# Mutating a minibinder against a type I restriction endonuclease S subunit

The starting design is a 94-residue helical minibinder that lays its first and third helices against subunit S of a bacterial type I restriction endonuclease.

Target sequence: MPESWTFVRLEDILDYEQPTPYIVKSIDYKDDYQTPVLTAGKSFIIGYTNETYGIKTELPVIIFDDFTTDSKYVDFPFKVKSSAMKILTAKEKLINTKFAYYAMQVVECDNYNHKRYWISEFSKKLIPLPPKNEQVKIVNAIEELYKYIEQSLN

Starting design: MTYEKIEEIVDRFIELFFKLMDNDDDDDDDDKELLEEAEEAIKKYAEKKFDKFLKKKFKSEEDFKDHLEDFIKFLRPLAFELSIMYYSLKRAIR

The predicted pose of the binder on its target:
Amino acid sequence: MPESWTFVRLEDILDYEQPTPYIVKSIDYKDDYQTPVLTAGKSFIIGYTNETYGIKTELPVIIFDDFTTDSKYVDFPFKVKSSAMKILTAKEKLINTKFAYYAMQVVECDNYNHKRYWISEFSKKLIPLPPKNEQVKIVNAIEELYKYIEQSLN
Amino acid sequence: MTYEKIEEIVDRFIELFFKLMDNDDDDDDDDKELLEEAEEAIKKYAEKKFDKFLKKKFKSEEDFKDHLEDFIKFLRPLAFELSIMYYSLKRAIR
């Protein structure tokens, strides 16, 4: 193993919390309301709420759907639809949050069967953990490559 | 989108990747030759992954529009893998 690299379980570098405080009480969404209501799945923002309590404001986070294993990076205040949503906070002293999010995508890409739940299976997956400065360089490179592709496809 | 356009995007992606990975401080000729070999190995890996994806998902010229989201979802994990490979190989050479 390279001296400056280790492999860690996702649960070793991400703290999870249950979504209970942030679950919307009403599904009466309106587009001119202020707070987005999220899922981690195909529809990222399913609507907006005027609820003013139980908004997640400690950011950024990763949201993870325990049923579909979909995930999203979130850096804006939000509420969530259901208890299936786990909210993951990176231990920033160890890992950059975007780096962790991108590493999770590799796990999904290399495994066509993503029927794993956070607590029992997915959180135990290993990711590489390079030094923090390399993590930032990797994140920046990924974002520049992604911008190029988006521009090339438009 | 044509096969030629897709191949151009793939070639430019790989080119841009190595440009972004460029670093500032290894000018030893022996290290340079080993680094070039490592970069060629990463390039071949990337080309193989692109070829596998395109053969699996892209059957005709109109198929690509139906698989555009899958292509984008493929690229982000690939960029991560290539970056990890690059830094791992570069550190092993040093």

Binder helix 1 meets the target's C-terminal helix around L145, Y148 and I149. Helix 3 follows that same helix from L153 to E134 and also reaches the target's Y102, V106 and W5.

All structures here are computed, and every verdict on binding is a prediction drawn from a modeled interface. Each step mutates the best binder so far, called the working design, and is compared with it.

## Step 1: F80→I, Y87→M, R91→D

Q: Would these mutations tighten or loosen the predicted grip on the target?

A: Loosen it greatly. Beforehand, binder F80 fills a hydrophobic patch around the target's Y102, V106 and I142, Y87 lies on target K137 and I138, and R91 forms a salt bridge with target E134. The mutant has no reliable pose, so contacts cannot identify the cause. The starting design stays.

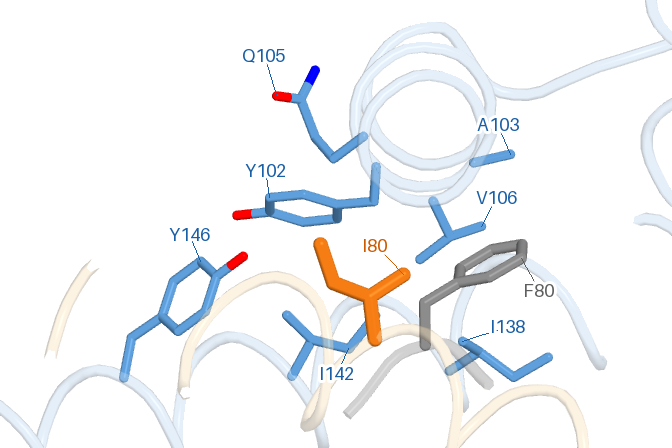
F80→I, with the old side chain gray, the new one orange and target residues, including Y102, V106 and I142, blue. These views use one predicted model apiece and draw its polar contacts as dashes; the text counts only contacts that most of the models share.

## Step 2: R76→K, S83→V, R91→D

Q: What happens to predicted affinity when these mutations enter helix 3?

A: It rises sharply. Binder K76 lets go of target Y102, stays on Y146 and gains a salt bridge to E150. Where serine touched only target I138, V83 also reaches A141 and I142, plausibly a better match for this nonpolar surface. D91 hydrogen-bonds to target W5, but replaces the salt bridge to E134 with a like-charge encounter. No mutation earns sole credit, and all three enter the working design.

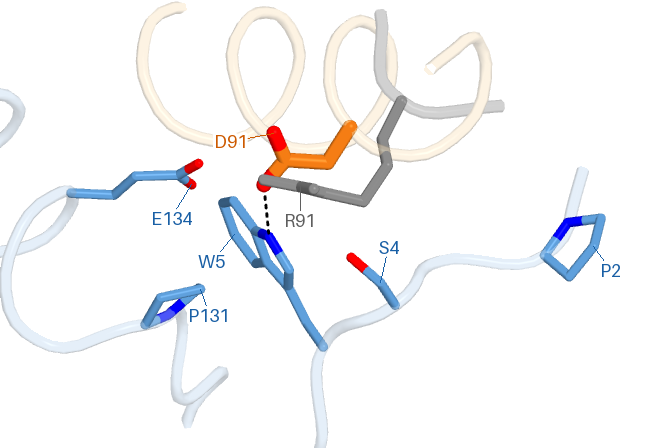
R91→D near the target's S4, W5 and E134.

## Step 3: D24→N, L68→E, L89→E

Q: Evaluate this trio in the model: better binder, worse binder or equivalent?

A: Worse. Neutral N24 loses the aspartate's salt bridge to target K137, and charged E68 only grazes target L153, where leucine rested. Either loss could matter. Binder position 89 makes no lasting contact in either form. The mutations are dropped.

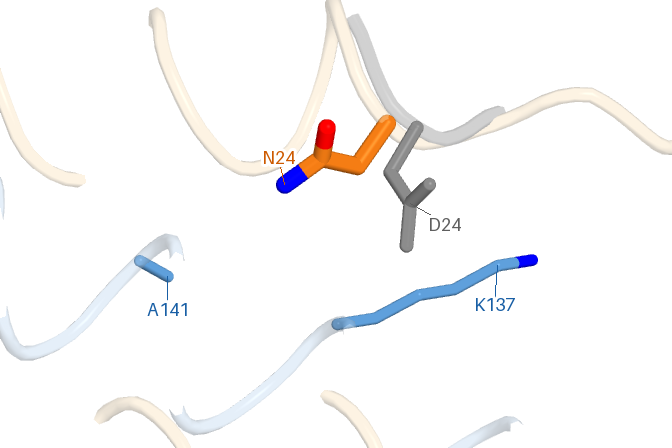
D24→N beside the target's K137 and A141.

## Step 4: I9→K, D70→K, Y87→M

Q: Is the grip expected to tighten or loosen?

A: Loosen, so the working design stands. Binder I9 lies against target Y148 and S152, with a backbone hydrogen bond to Y148, whereas K9 touches only L153. M87 keeps the tyrosine's target partners, W5, K137 and I138, and position 70 stays off the interface. Position 9 is the likeliest cause.

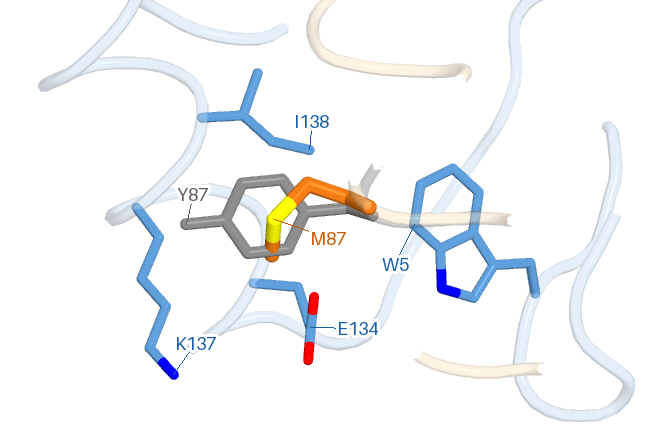
Y87→M among the target's W5, K137 and I138.

## Step 5: I9→F, D24→Q, K76→W

Q: How does computed affinity respond to these replacements?

A: It falls steeply. Binder F9 shifts from target Y148 toward L153, and Q24 touches target A141 instead of pairing with K137. W76 still lies on target Y146 but has no charge to offer E150. Added bulk apparently cannot make up for the lost salt bridges. None is kept.

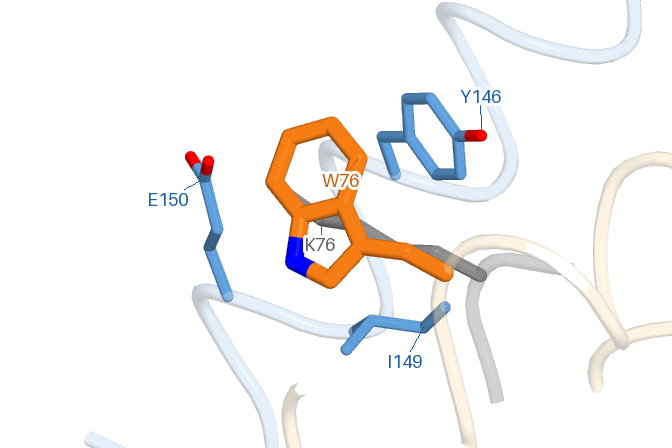
K76→W near the target's Y146, I149 and E150.

## Step 6: I9→K, K76→E, S88→R

Q: Does the model rate this binder better, worse or equivalent?

A: Much worse, and it is discarded. No dependable pose emerges. Glutamate at binder position 76 could repel the lysine's former partner, target E150, but that is only an inference. The packing of I9 on target Y148 and of S88 on target W5 may also be disturbed.

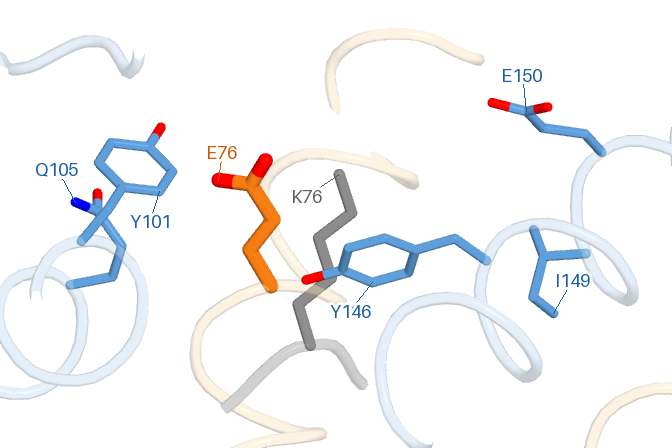
K76→E with the target's Y146, I149 and E150.

## Step 7: R12→K, L20→V, L75→V

Q: Would these shorter side chains tighten or loosen the modeled grip?

A: Loosen it a great deal. Binder K12 scarcely reaches the arginine's partner, target Y148, and I9 loses that ring too. V20 trades target L145 for A141, while V75 stays on target I149. Even conservative swaps seem able to thin the packing along this helix. The working design is unchanged.

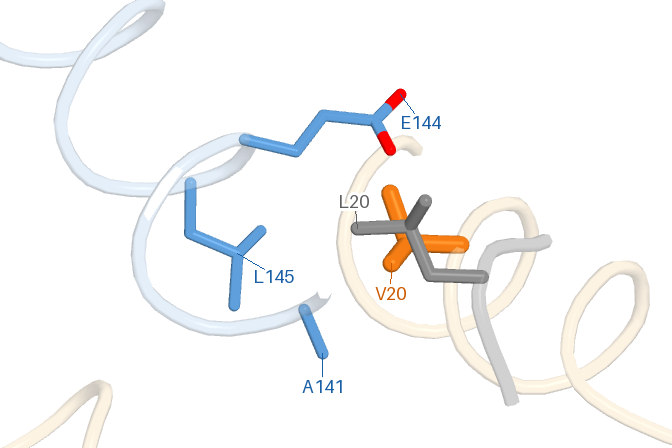
L20→V facing the target's A141, E144 and L145.

## Step 8: F64→D, P77→K, F80→I

Q: What happens to predicted affinity with these changes to helix 3?

A: It rises. Binder I80 retains target Y102, V106 and I142, leaving A103 and adding Q105 and Y146. K77 touches target V106 as proline did, and E81 now joins it. Position 64 has no steady partner. Removing a proline may let the helix settle differently, though no mutation is isolated. F80→I also appeared in step 1, so its companions evidently matter. All three join the working design.

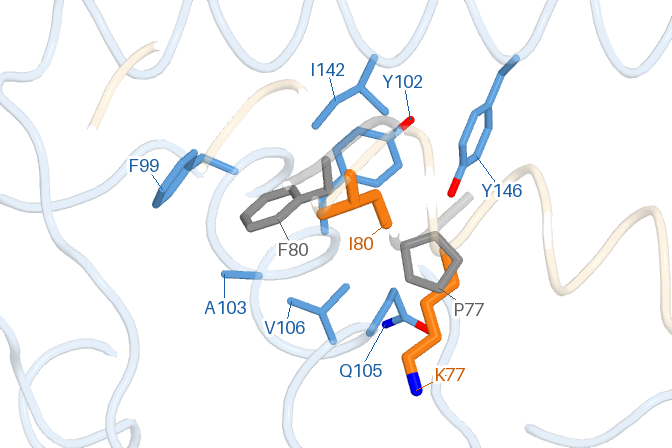
F80→I and P77→K near the target's Y102, Q105, V106, I142 and Y146.

## Step 9: L16→K, D24→V, Y87→M

Q: Evaluate the prediction for this set: better, worse or equivalent?

A: About equivalent, so it is not adopted. Binder K16 keeps target Y148 but loses L145. V24 rests on target K137, which the aspartate by now only brushes, and M87 preserves the tyrosine's contacts. A new salt bridge from binder R94 to target E134 may offset weaker packing in helix 1.

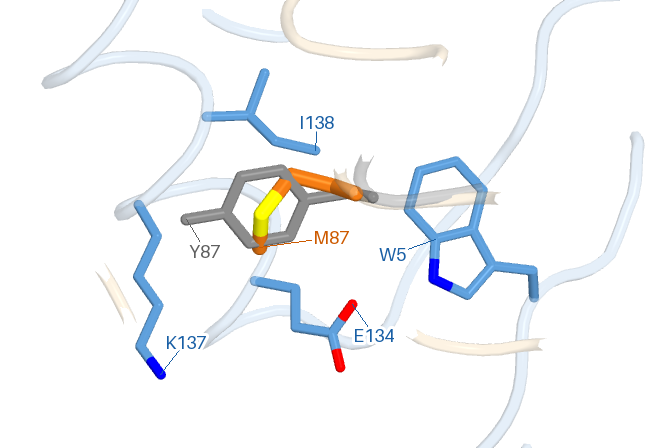
Y87→M with the target's W5, E134, K137 and I138.

## Step 10: Y87→M, S88→Y, A92→L

Q: Should the computed grip tighten or loosen?

A: Neither, likely. Binder M87 holds the same target residues and adds E134, Y88 meets target W5 as serine did, and position 92 makes no steady contact. Methionine's long nonpolar chain seems an adequate substitute for the ring at 87. The working design stays.

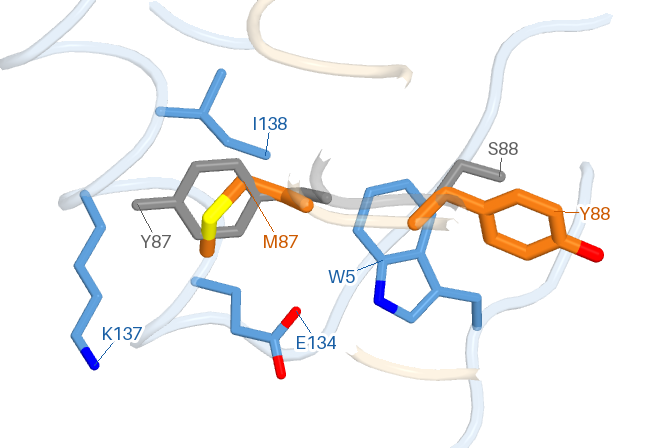
Y87→M and S88→Y around the target's W5, K137 and I138.

## Step 11: D26→A, I72→K, A92→L

Q: Where does expected affinity go with these mutations?

A: It holds roughly steady, and they are set aside. Binder K72 keeps the isoleucine's contact with target L153 and adds a salt bridge to E150. Loop position 26 and position 92 remain off the interface. The extra charge pair may add little because binder K76 already engages E150.

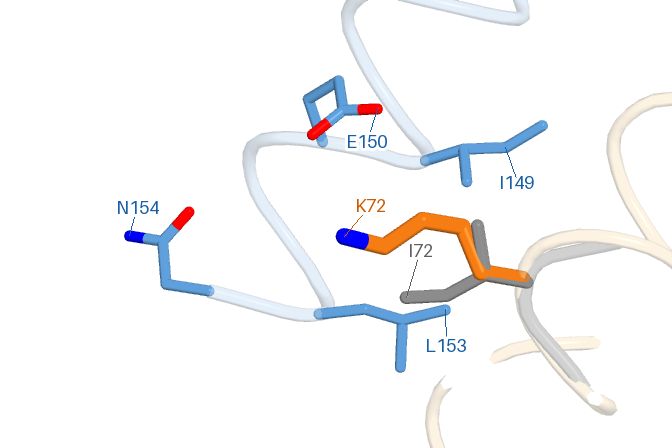
I72→K beside the target's E150 and L153.

## Step 12: K77→Y, E81→K, D91→Q

Q: Is the modeled binder better, worse or equivalent?

A: Roughly equivalent. Binder positions 77 and 81 still touch target V106 despite their altered chemistry. Q91 stays on target W5 and removes the like charge near E134, with no evident net benefit. These positions appear tolerant, and nothing carries forward.

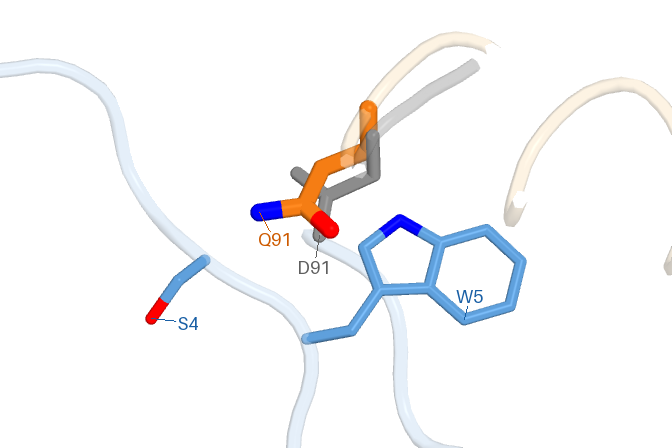
D91→Q near the target's S4 and W5.

## Step 13: M1→Y, L75→Y, D91→V

Q: Would this combination tighten or loosen the predicted hold?

A: Loosen it greatly, so it is dropped. Binder Y1 largely leaves target L153, V91 moves from target W5 to P2, and Y75 extends from target I149 to L153 as well. Meanwhile binder F13 loses target I149 and R12 loses Y148, suggesting that the larger ring at 75 crowds helix 1.

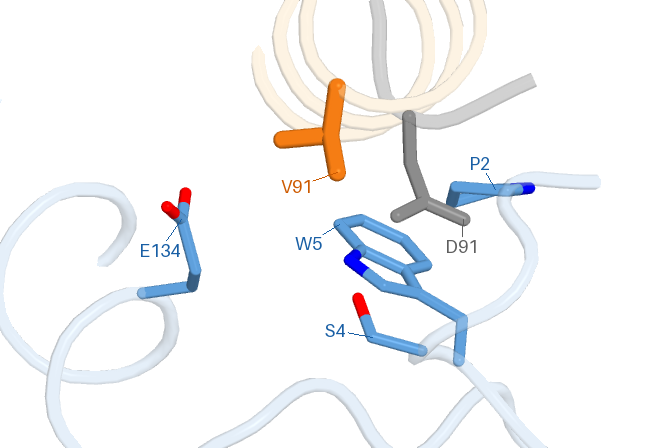
D91→V with the target's P2, W5 and E134.

## Step 14: F13→P, L20→I, I72→M

Q: What do these mutations do to computed affinity?

A: It falls. Binder F13 spans the target's L145, Y148 and I149, while proline holds none of them and may distort helix 1. I20 exchanges target E144 for Y148, and M72 adds target I149 and E150 to L153. Those gains apparently do not compensate. The working design stands.

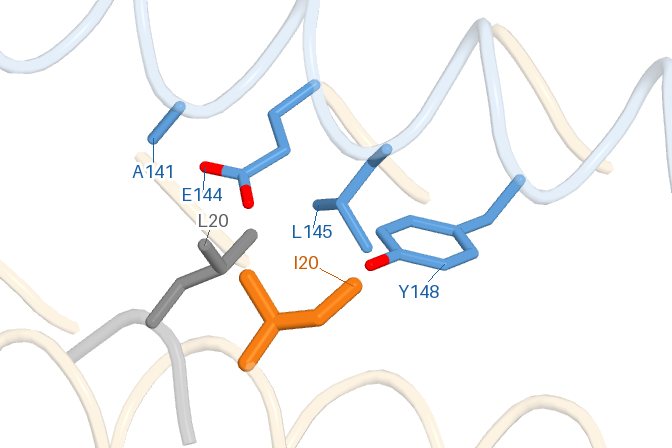
L20→I opposite the target's E144, L145 and Y148.

## Step 15: R12→Y, V83→I, D91→A

Q: Evaluate this variant's predicted binding: better, worse or equivalent?

A: Worse, and it is not kept. Binder I83 adds target L145 to the valine's contacts, but Y12 leaves target Y148 and only skims S152. Binder F13 also loses Y148, and A91 hardly reaches target W5. Reduced cover on these two rings may outweigh the added packing.

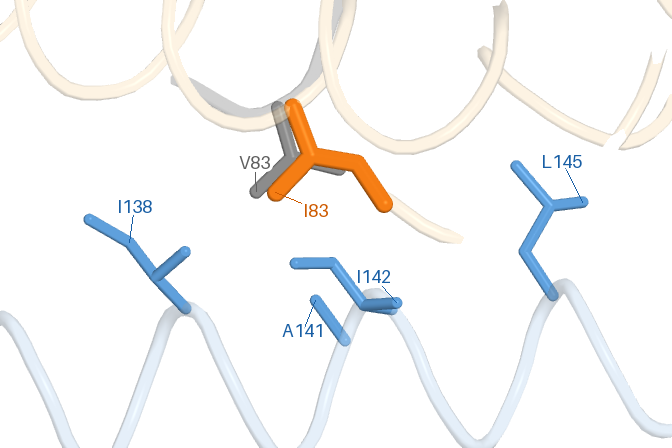
V83→I among the target's I138, A141, I142 and L145.

## Step 16: I9→Y, D24→W, S88→L

Q: Does the modeled grip tighten or loosen?

A: Neither, likely. Binder Y9 retains target Y148 and L153, swapping the backbone hydrogen bond to Y148 for a hydrogen bond to S152. W24 moves from grazing target K137 to touching N140, and L88 stays on target W5. These gains may balance losses nearby, including binder F13's contact with target L145. The working design stays.

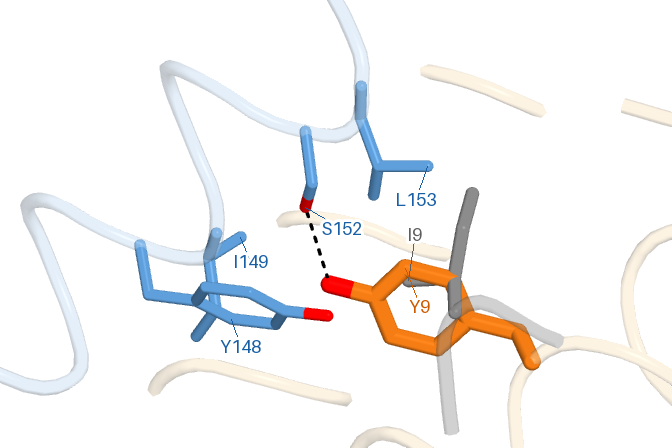
I9→Y near the target's Y148, S152 and L153.

## Step 17: R12→I, F17→P, K76→R

Q: What happens to predicted affinity with these substitutions?

A: It falls. Binder I12 leaves target Y148. P17 still touches target L145 but may bend helix 1, as F13 loses both L145 and Y148. R76 keeps target Y146 yet forms no salt bridge to E150, despite its positive charge. The mutations are dropped.

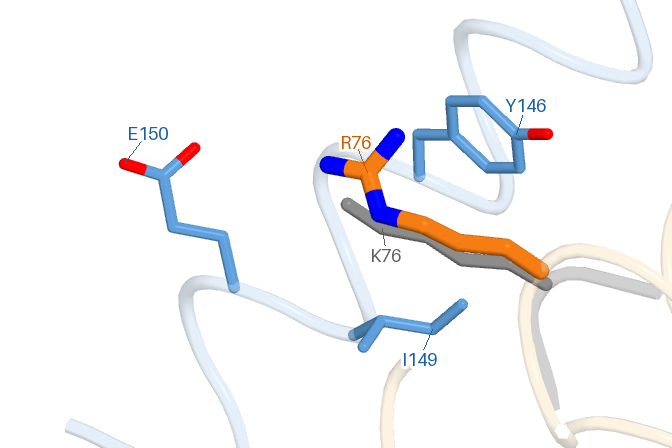
K76→R with the target's Y146, I149 and E150.

## The final design

The best design comes from step 8 and carries F64→D, R76→K, P77→K, F80→I, S83→V and R91→D. It has a confidently modeled interface and is predicted to bind far better than the start.

Final sequence: MTYEKIEEIVDRFIELFFKLMDNDDDDDDDDKELLEEAEEAIKKYAEKKFDKFLKKKFKSEEDDKDHLEDFIKFLKKLAIELVIMYYSLKDAIR

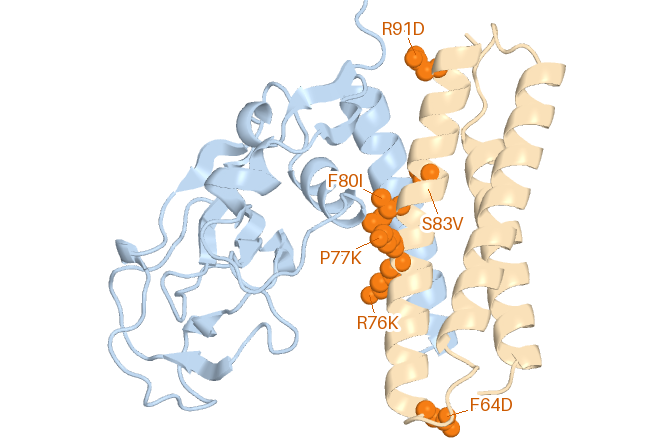
The final complex, with the target pale blue, the binder pale orange and side chains that differ from the start as orange spheres.

## What this target wants

The predictions favor continuous, mostly nonpolar cover along the target's C-terminal helix. Binder I9, R12, F13, L16, F17 and L20 shield the stretch around target L145 and Y148, while L68, I72 and L75 cover target I149 and L153. Lysine suits binder position 76, where it lies on target Y146 and pairs with E150.

Farther along, the favored design uses branched hydrophobic residues: I80 between target Y102, V106 and I142, and V83 against target I138 and A141. Tyrosine or methionine at binder 87 covers target W5 and I138. Binder positions 24, 77, 81 and 88 accept some variety, and 91 takes aspartate or glutamine.

Because mutations come in groups, the cautions are inferences. The predictions argue against prolines in helix 1, replacing R12 or L75, placing lysine at 9 or glutamate at 68, and giving up the salt bridge from 76.